The target is a general stress protein from Pontibacillus, or possibly one domain of it, and the binder is a nanobody of 118 residues.

Target sequence: MAVTLLQNYNELKEKLAQHERVMLFKHSLTCPISSGAKEAYENYSSETETPMFMLNIQESREFSNKVAEEFGVKHESPQVLLFNGDKVTWNTSHWHIKEGALAKADQ

Starting nanobody: EVQLVESGGGLVQPGGSLRLSCAASDYIGSFFAIGWYRQAPGKGREFVAAIRSSGDTFYADSVKGRFTISRDNSKNTVYLQMNSLRAEDTAVYYCAAITSGPYSYAYWGQGTQVTVSS

Folding the sequences together gives this model.
């Protein structure tokens, strides 16, 4: 499935209301580590039924900060968060963002 | 075919209240979620609130604390109680019923106008 770019926090809340589980990727447009993380995230998206979304940190700083603030999760760049309902149940960051880690968390 | 009929819209002054209703043709407990969206003139549709079959509720930040979503399974109806209304709440409000599964999609009502103006 294609990864969908979210533009603001309200769109995330909508997706959390629509789906039992959601992944969100905070992508850094200026970081080579985030390019590798993005590739892993996109590759995994074709192997799961879990809806997978992303934001671009530099384009959506307020949205990115709001996620950290509202869910009580330290901001990292890049970062993947797994939501079950309205709660973050797992996250990882930087070079730990790999297809295997995503698959294990998505169980 | 699922049909959703919204009602309860109208003209109200700032600070006032309205209660919107969404009556469904199919049993509302069979949907993953039922929710409200709104669209103001010249803007895209935005999420307002939703209630899942589990009873869990979700709200946009802009309405949290002022709006309350609820449902009555015996009347097959979902409600949106809107208190402390503001001019920026002016929009057409749509009810949507969301199916469960790997590809969720929504059935939409025709909308009801809410106008908040002094």
């Amino acid at each position: 499935m294609a990864v969908t770019l979210l533009q603001n926090y309200n769109e995330l809340k909508e997706k959390l209301a629509q789906h039992e589980r959601v992944m969100l990727f905070k992508h850094s447009l200026t970081c080579p580590i985030s390019s590798g993380a993005k590739e892993a995230y996109e590759n995994y998206s074709s192997e799961t039924e879990t809806p997978m979304f992303m934001l671009n940190i530099q384009e959506s700083r307020e949205f990115s900060n709001k996620v950290a603030e509202e869910f009580g999760v330290k901001h990292e760049s890049p970062q993947v968060l797994l939501f079950n309902g309205d709660k973050v149940t797992w996250n990882t960051s930087h070079w730990h963002i790999k297809e295997g880690a995503l698959a294990k968390a998505d169980q | 075919e699922v049909q959703l009929v919204e009602s309860g819209g109208g003209l109200v002054q700032p600070g006032g209240s309205l209660r919107l209703s969404c009556a469904a043709s199919d049993y509302i407990g069979s949907f993953f979620a039922i929710g409200w969206y709104r669209q103001a003139p010249g803007k895209g549709r935005e999420f307002v609130a939703a209630i899942r079959s589990s009873g869990d509720t979700f709200y946009a930040d802009s309405v949290k604390g002022r709006f309350t979503i609820s449902r009555d399974n015996s009347k097959n109806t979902v409600y949106l109680q809107m208190n402390s209304l503001r001019a920026e709440d002016t929009a057409v409000y749509y009810c949507a019923a969301i199916t469960s599964g790997p590809y969720s999609y929504a059935y939409w009502g025709q909308g009801t106008q809410v106008t908040v103006s002094s």

The site centers on a target helix carrying Lys13, Glu14, Leu16, Ala17 and Gln18, and the loop after it, with His19 and Glu20. Glu49, Gly85 and Asp86 lie in other target loops nearby. Numbering is sequential along each chain, with no antibody scheme applied. Every structure and binding effect described here is computed, and none is measured. Each step makes replacements in the parent sequence, the best nanobody up to that point, and is compared with it.

What happens when CDR2 receives p.Arg52Phe and p.Phe58Tyr? Arg52 hydrogen-bonds to the target backbone at Leu16 and His19, while Phe58 rests on target Leu16, Ala17, Gly85 and Asp86.

Result: The variant scores far below the parent sequence, which stays. No reliable binding arrangement emerges, so neither replacement can be singled out.

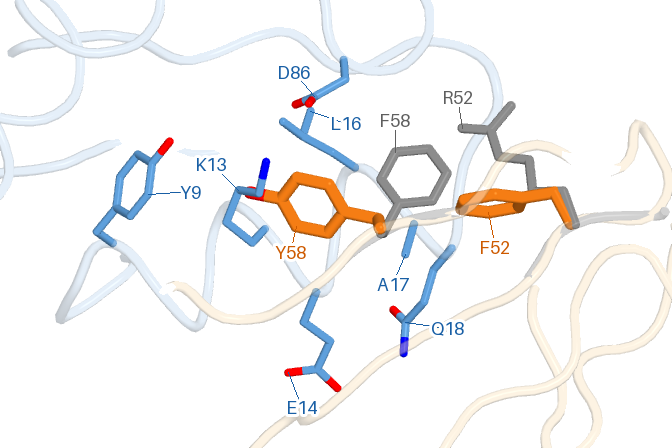
Binder p.Arg52Phe and p.Phe58Tyr, overlaid on the parent pose near target Leu16, Ala17 and Asp86, with old side chains gray, new ones orange and target residues blue. Here and below, any dashes link polar atoms that lie close in one sampled model; some don't hold up in repeat predictions, and the text doesn't count them.

How do p.Phe32Met, p.Ala50Asp and p.Pro102Thr fare together? Phe32 in CDR1 lies against target Gln18, His19 and Glu20. Ala50 in CDR2 grazes target Ala17, and Pro102 in CDR3 meets target Glu49.

Result: Computed binding goes down sharply, and the set is dropped. The model cannot place the nanobody with confidence. Burying a charge beside the target's Ala17 could be costly, but that is conjecture.

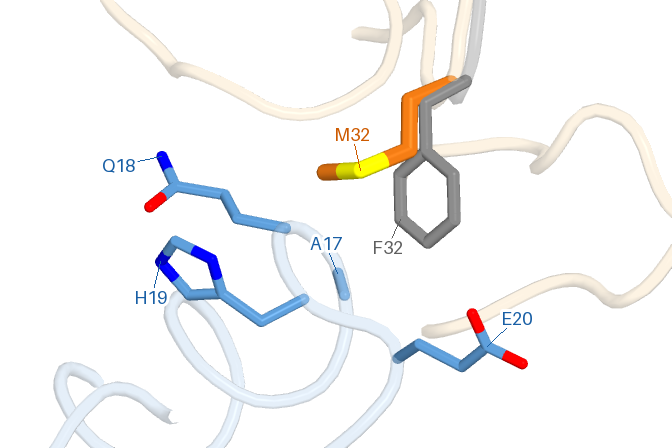
Binder p.Phe32Met, overlaid on the parent pose beside target Gln18, His19 and Glu20.

What about p.Phe32Trp, p.Tyr59His and p.Ser104Tyr? Phe32 covers target residues 18 to 20, Tyr59 in CDR2 brushes target Lys13, and Ser104 in CDR3 just reaches target Gln18 and His19.

Result: This variant is predicted to bind much more weakly and is set aside. Its placement is uncertain, though two enlarged side chains might crowd the same stretch of target.

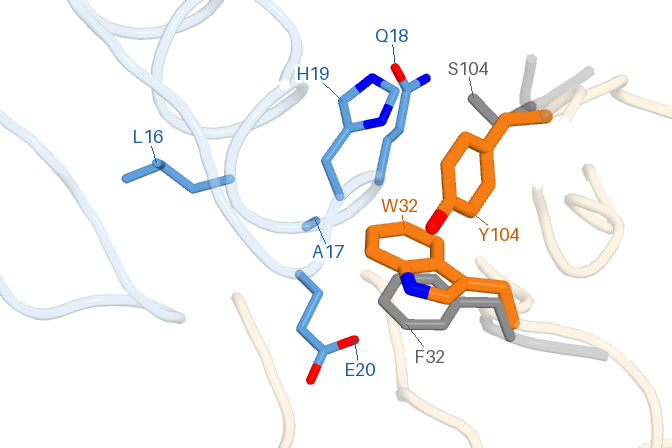
Binder p.Phe32Trp and p.Ser104Tyr, overlaid on the parent pose near target Gln18, His19 and Glu20.

The next step combines p.Ala33Thr, p.Phe58Leu and p.Ile98His, so what follows? Ala33 in CDR1 and Ile98 in CDR3 only skim target Ala17 and Gln18, respectively. Phe58 spans target Leu16, Ala17, Gly85 and Asp86.

Result: The trio is predicted to strengthen binding and enters the parent sequence. Thr33 sits against target Ala17 and hydrogen-bonds to its backbone, His98 meets target Gln18, and the smaller Leu58 keeps only Ala17. Binder Tyr59 gains a backbone hydrogen bond to target Lys13, although binder Tyr37 and Arg52 lose their bonds to target Glu14 and His19. A closer fit at the helix end probably helps, but the credit is shared.

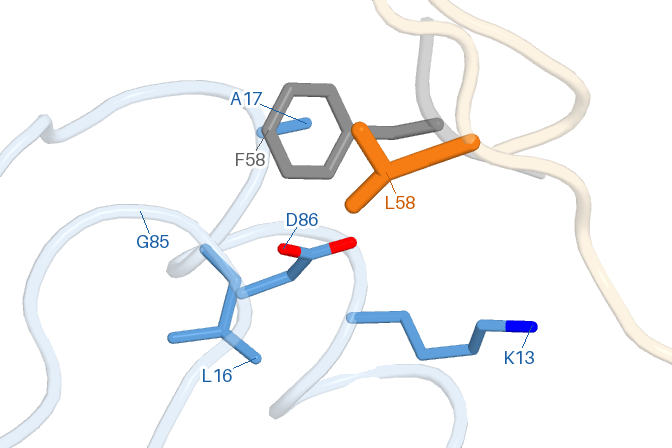
Binder p.Phe58Leu among target Lys13, Leu16, Ala17, Gly85 and Asp86.

Where do p.Phe32Leu, p.Leu58Ile and p.Pro102Asp lead? Phe32 still lies along target residues 18 to 20, Leu58 on target Ala17, and Pro102 on target Glu49.

Result: Computed binding goes down, so the parent sequence is retained. Leu32 keeps target His19 and Glu20 but loses Gln18, and Ile58 touches target Lys13 and Ala17. Asp102 puts a negative charge beside target Glu49, and that repulsion is a plausible cause.

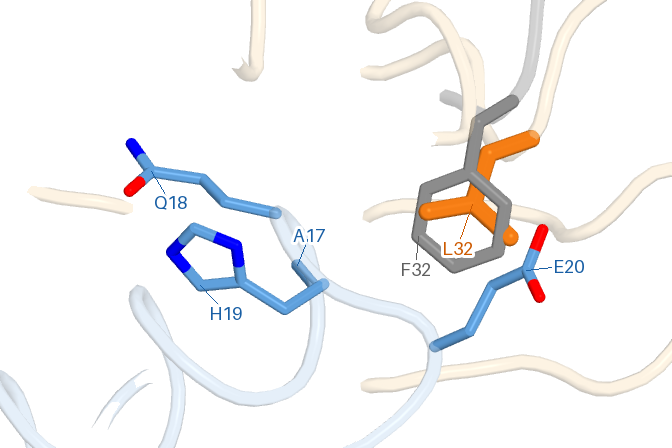
Binder p.Phe32Leu beside target Gln18, His19 and Glu20.

What does p.Phe32His do alone? It offers a polar ring where Phe32 presses on target Gln18, His19 and Glu20.

Result: Predicted binding is essentially unchanged, and Phe32 stays. His32 keeps those contacts and adds hydrogen bonds to the target backbone at Gln18 and Glu20. Polar groups give up bonds to water when they bind, which may cancel the gain.

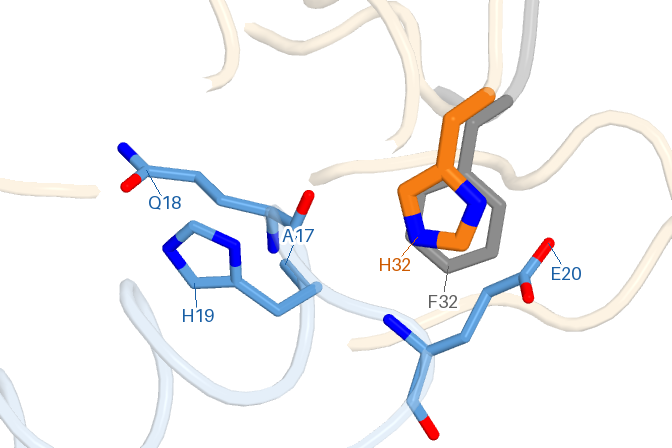
Binder p.Phe32His next to target Gln18, His19 and Glu20.

How does p.Arg52Phe behave by itself? Arg52 now hydrogen-bonds to the backbone of target Leu16 and leans on target Gly85.

Result: The replacement is predicted to boost binding and is carried forward. Phe52 lies across target Leu16, Gly85 and Asp86, and binder Asp56 gains a salt bridge with target Lys87. Framework Arg45 and Phe47 lose their links to target Glu14 and Asn10. Glycine leaves its backbone exposed, which likely suits a flat ring. The first step's loss may therefore reflect Tyr58 or the different surrounding sequence.

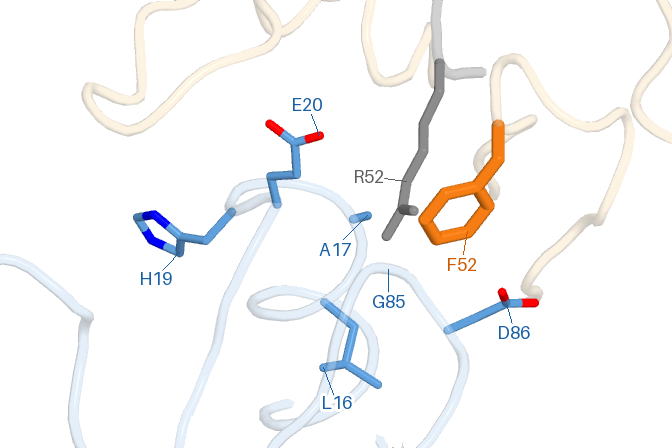
Binder p.Arg52Phe beside target Leu16, Gly85 and Asp86.

What comes of p.Leu58Ser with p.Ser104Gly? In the current parent sequence, Leu58 touches target Lys13 and Asp86, and Ser104 hydrogen-bonds to the backbone of target Gln18.

Result: The pair is predicted to diminish binding greatly and is discarded. The nanobody docks differently, with Ser58 bonding to the backbone of target Glu59 and Gly104 just reaching target Lys38. Losing both a nonpolar contact and a hydroxyl may loosen the original arrangement.

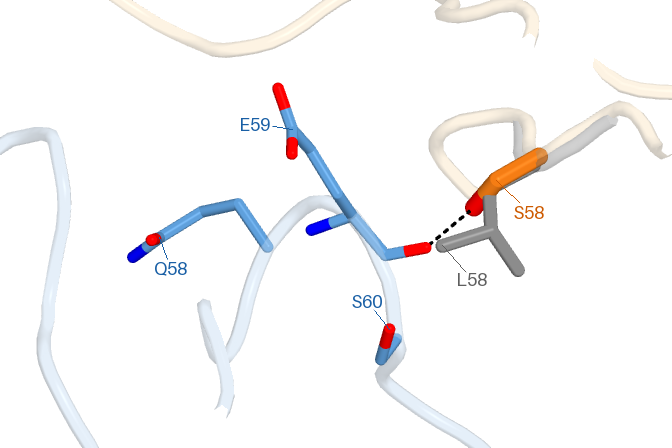
Binder p.Leu58Ser near target Gln58, Glu59 and Ser60, with the old binder overlaid on the new pose.

Now take p.Thr33Ala, p.Asp56Ile and p.Leu58Phe: what is their effect? Thr33 bonds to the backbone of target Ala17. Asp56 in CDR2 pairs with target Lys87 while lying near the like-charged Asp86, and Leu58 contacts target Lys13 and Asp86.

Result: This step scores far below the parent sequence and goes no further. No trustworthy complex is found. The new side chains cannot supply the hydrogen bond or the salt bridge, which may contribute.

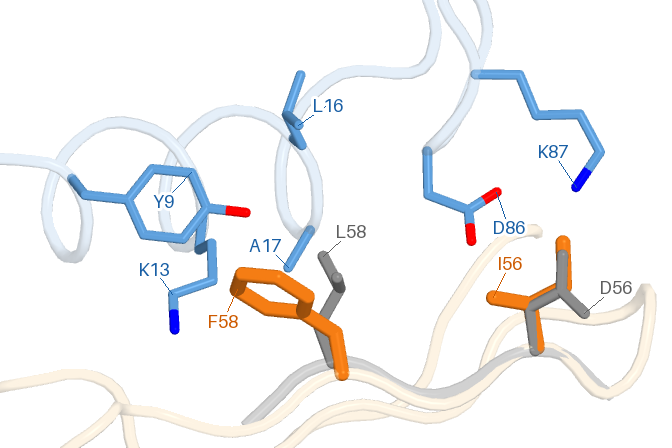
Binder p.Asp56Ile and p.Leu58Phe, overlaid on the parent pose near target Lys13, Asp86 and Lys87.

How does the interface respond to p.Phe32Thr, p.Tyr103Arg and p.Ser104Val? Phe32 now reaches target residues 17 to 20 and Gly85. In CDR3, Tyr103 rests on target Glu49, and Ser104 bonds to the target backbone at Gln18.

Result: Computed binding goes down steeply, leaving the parent sequence in place. Thr32 keeps only target Glu20, and Val104 cannot make serine's hydrogen bond. Arg103 finds no lasting partner despite the nearby acid. Binder Gly101 also loses its backbone bond to target Glu20, so the grip on this loop appears to slacken.

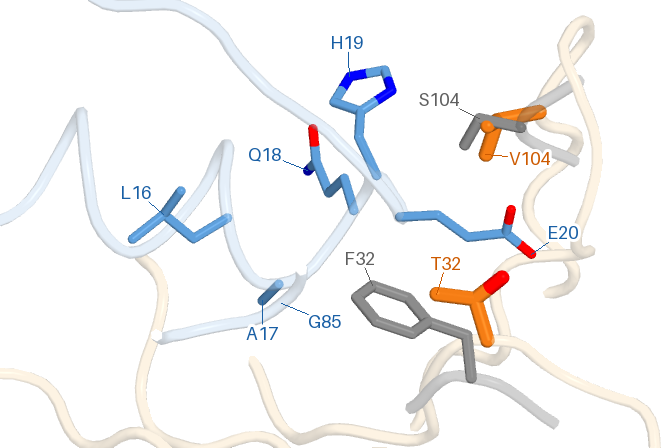
Binder p.Phe32Thr and p.Ser104Val around target Gln18, His19 and Glu20.

What if p.Phe32Leu is paired with p.Ser100Arg? Phe32 contacts target residues 17 to 20 and Gly85, whereas Ser100 in CDR3 merely grazes target Glu20.

Result: The variant is predicted to bind more tightly and becomes the parent sequence. Leu32 settles on target His19 and Glu20. Binder Tyr37 gains a hydrogen bond to target Gln18, and binder Ser104 comes to rest on target His19. Arg100 hardly contacts target Glu20 and forms no salt bridge. Longer-range attraction or a subtle resettling could be responsible, but neither replacement is isolated.

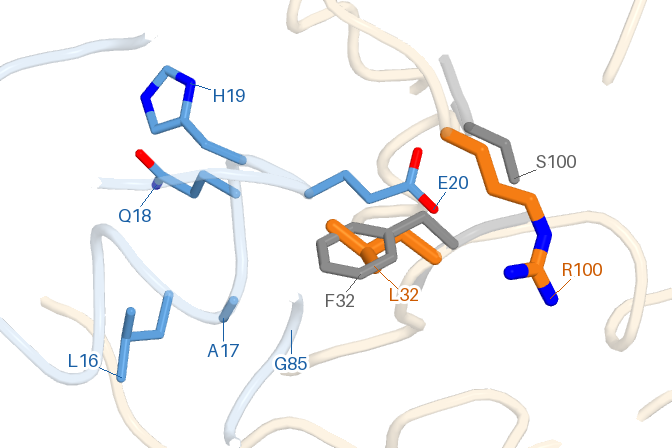
Binder p.Phe32Leu and p.Ser100Arg near target His19 and Glu20.

What does the reversal p.Phe52Arg bring? Phe52 currently lies on target Gly85 and Asp86.

Result: It is predicted to weaken binding substantially, so Phe52 remains. Arg52 regains its bond to the backbone of target Leu16 and touches Gly85, but it does not pair with target Asp86. Binder Asp56 loses its packing on Asp86, and binder Gly101 its bond to target Glu20. This patch seems to reward a ring more than a complementary charge.

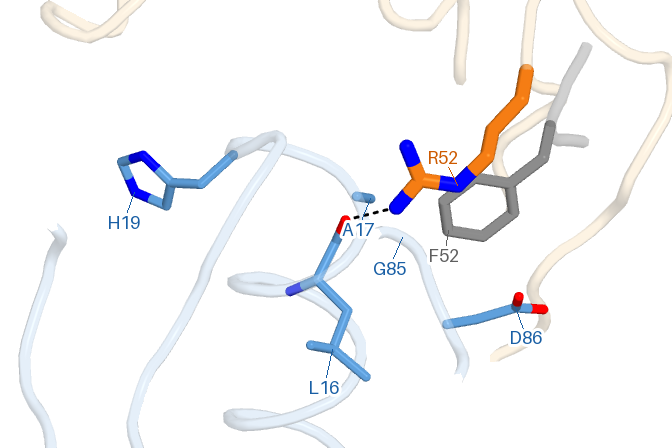
Binder p.Phe52Arg beside target Leu16, Gly85 and Asp86.

How do p.Leu32Ser, p.Ala50Gly and p.Phe52Ile compare? Leu32 touches target His19 and Glu20, Ala50 skims target Ala17, and Phe52 covers target Gly85 and Asp86.

Result: Predicted binding goes down by a wide margin, and none is kept. There is no dependable structure to inspect, but each side chain shrinks, so lost packing is a reasonable guess.

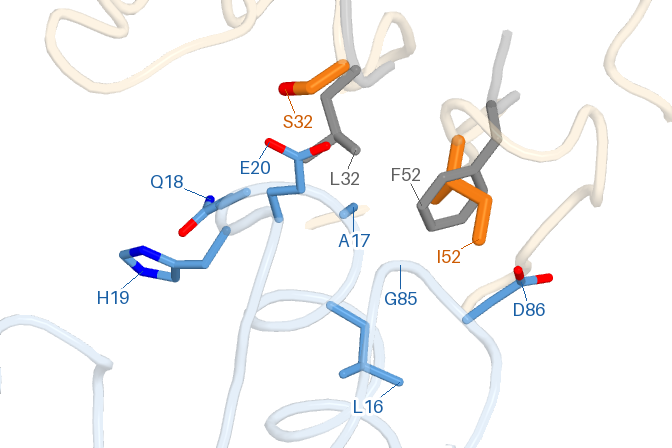
Binder p.Leu32Ser and p.Phe52Ile, overlaid on the parent pose near target His19, Glu20, Gly85 and Asp86.

What happens with p.Phe52Leu alone? It puts a nonpolar, branched chain where the ring meets target Gly85 and Asp86.

Result: The variant scores below the parent sequence and is not adopted. Leu52 touches the same residues, while binder Leu58 shifts from target Lys13 to Leu16 and Ala17. Being nonpolar seems insufficient here, and phenylalanine's broad, flat face probably fits better.

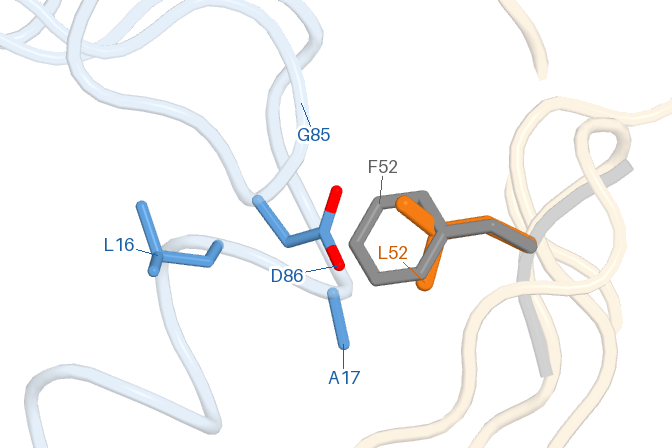
Binder p.Phe52Leu beside target Gly85 and Asp86.

And what of p.Phe52Lys with p.Gly101Lys? Phe52 sits on target Gly85 and Asp86, and the backbone of Gly101 in CDR3 hydrogen-bonds to target Glu20.

Result: The two are predicted to diminish binding severely and are dropped. Lys52 bonds to the backbone of target Leu16 but gives up the ring's packing, and Lys101 makes no stable contact. The salt bridge from binder Asp56 to target Lys87 also disappears. As with Arg52, positive charge apparently fails to make up for the lost fit.

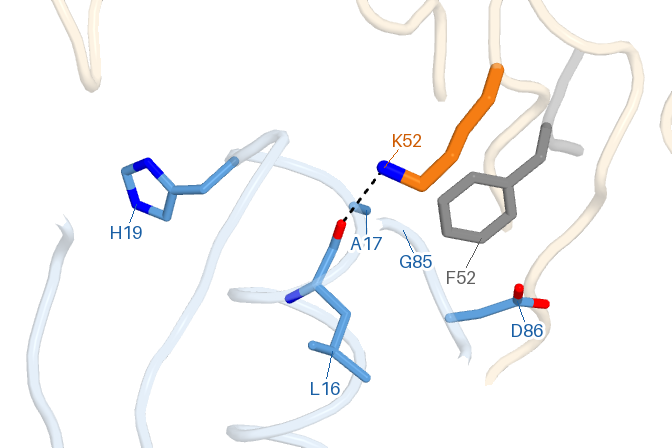
Binder p.Phe52Lys near target Leu16, Gly85 and Asp86.

What follows from p.Asp56Glu, p.Leu58Val and p.Tyr103Phe? Asp56 lies against target Asp86 and pairs with target Lys87. Leu58 touches target Lys13, and Tyr103 now both rests on and hydrogen-bonds to target Glu49.

Result: Although each swap is conservative, the variant is predicted to bind far more weakly and is passed over. Glu56 loses the salt bridge, Val58 still meets target Lys13, and Phe103 touches target Glu49 without bonding to it. Binder Phe47 and Tyr59 lose target Lys13, and binder Asp61 loses its bond to target Asn10. Small changes in length may shift the nanobody along the helix.

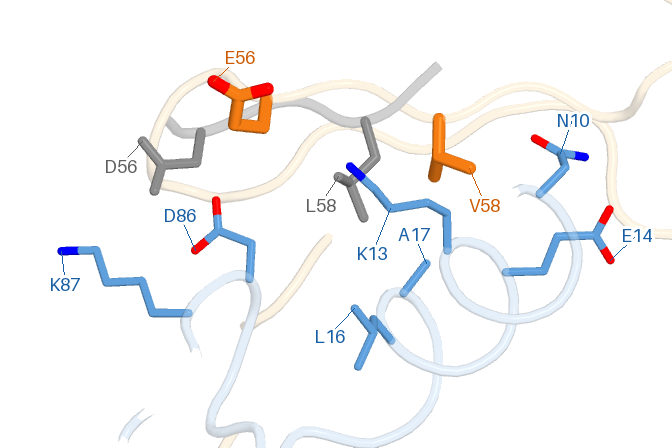
Binder p.Asp56Glu and p.Leu58Val near target Lys13, Asp86 and Lys87.

What does p.Tyr103Thr do on its own? Tyr103 meets target Glu49 through both packing and a hydrogen bond.

Result: The variant scores about level with the parent sequence, which is retained. Thr103 scarcely reaches target Glu49, so this contact appears dispensable. That points toward positions 56 and 58 as the likelier causes of the previous step's loss.

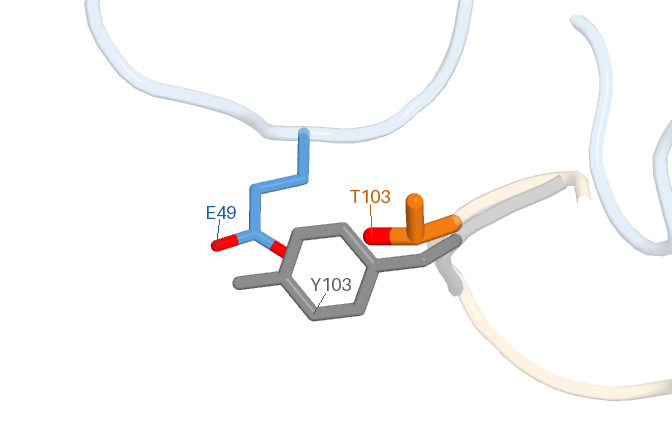
Binder p.Tyr103Thr beside target Glu49.

The best design overall carries p.Phe32Leu, p.Ala33Thr, p.Arg52Phe, p.Phe58Leu, p.Ile98His and p.Ser100Arg. It is predicted to bind far more tightly than the starting nanobody, and its interface is modelled with confidence.

Final nanobody: EVQLVESGGGLVQPGGSLRLSCAASDYIGSFLTIGWYRQAPGKGREFVAAIFSSGDTLYADSVKGRFTISRDNSKNTVYLQMNSLRAEDTAVYYCAAHTRGPYSYAYWGQGTQVTVSS

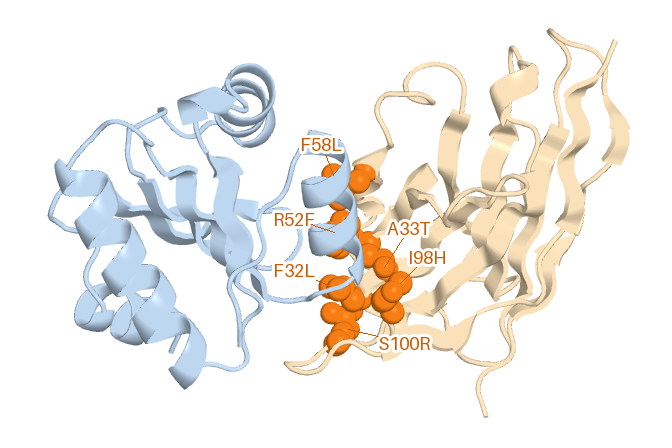
The whole final complex, with the target pale blue, the binder pale orange and the side chains that differ from the start as orange spheres.

The predictions most clearly favor phenylalanine at binder position 52, lying on target Gly85 and Asp86, over leucine or arginine. Beside it, they lean toward Asp56, which pairs with target Lys87, and a medium-sized nonpolar Leu58 on target Lys13, though both were varied only in combinations. Along the target helix, the favored design uses a small hydrogen-bonding Thr33 at Ala17 and a polar His98 ring at Gln18. The untested framework residues Tyr37, Phe47 and Asp61 add aromatic packing on that helix and salt bridges to target Lys13 and Lys66.

Around target residues 18 to 20, the predictions accept leucine, phenylalanine or histidine at binder position 32, with leucine adopted alongside Arg100. They favor keeping Gly101 and Ser104 with their hydrogen bonds, while position 103 tolerates a smaller side chain. On the evidence of combined replacements, they discourage shrinking binder positions 32 or 58 to small polar residues, placing an acid beside target Glu49, and giving up a close fit just to add positive charge near the target's acids.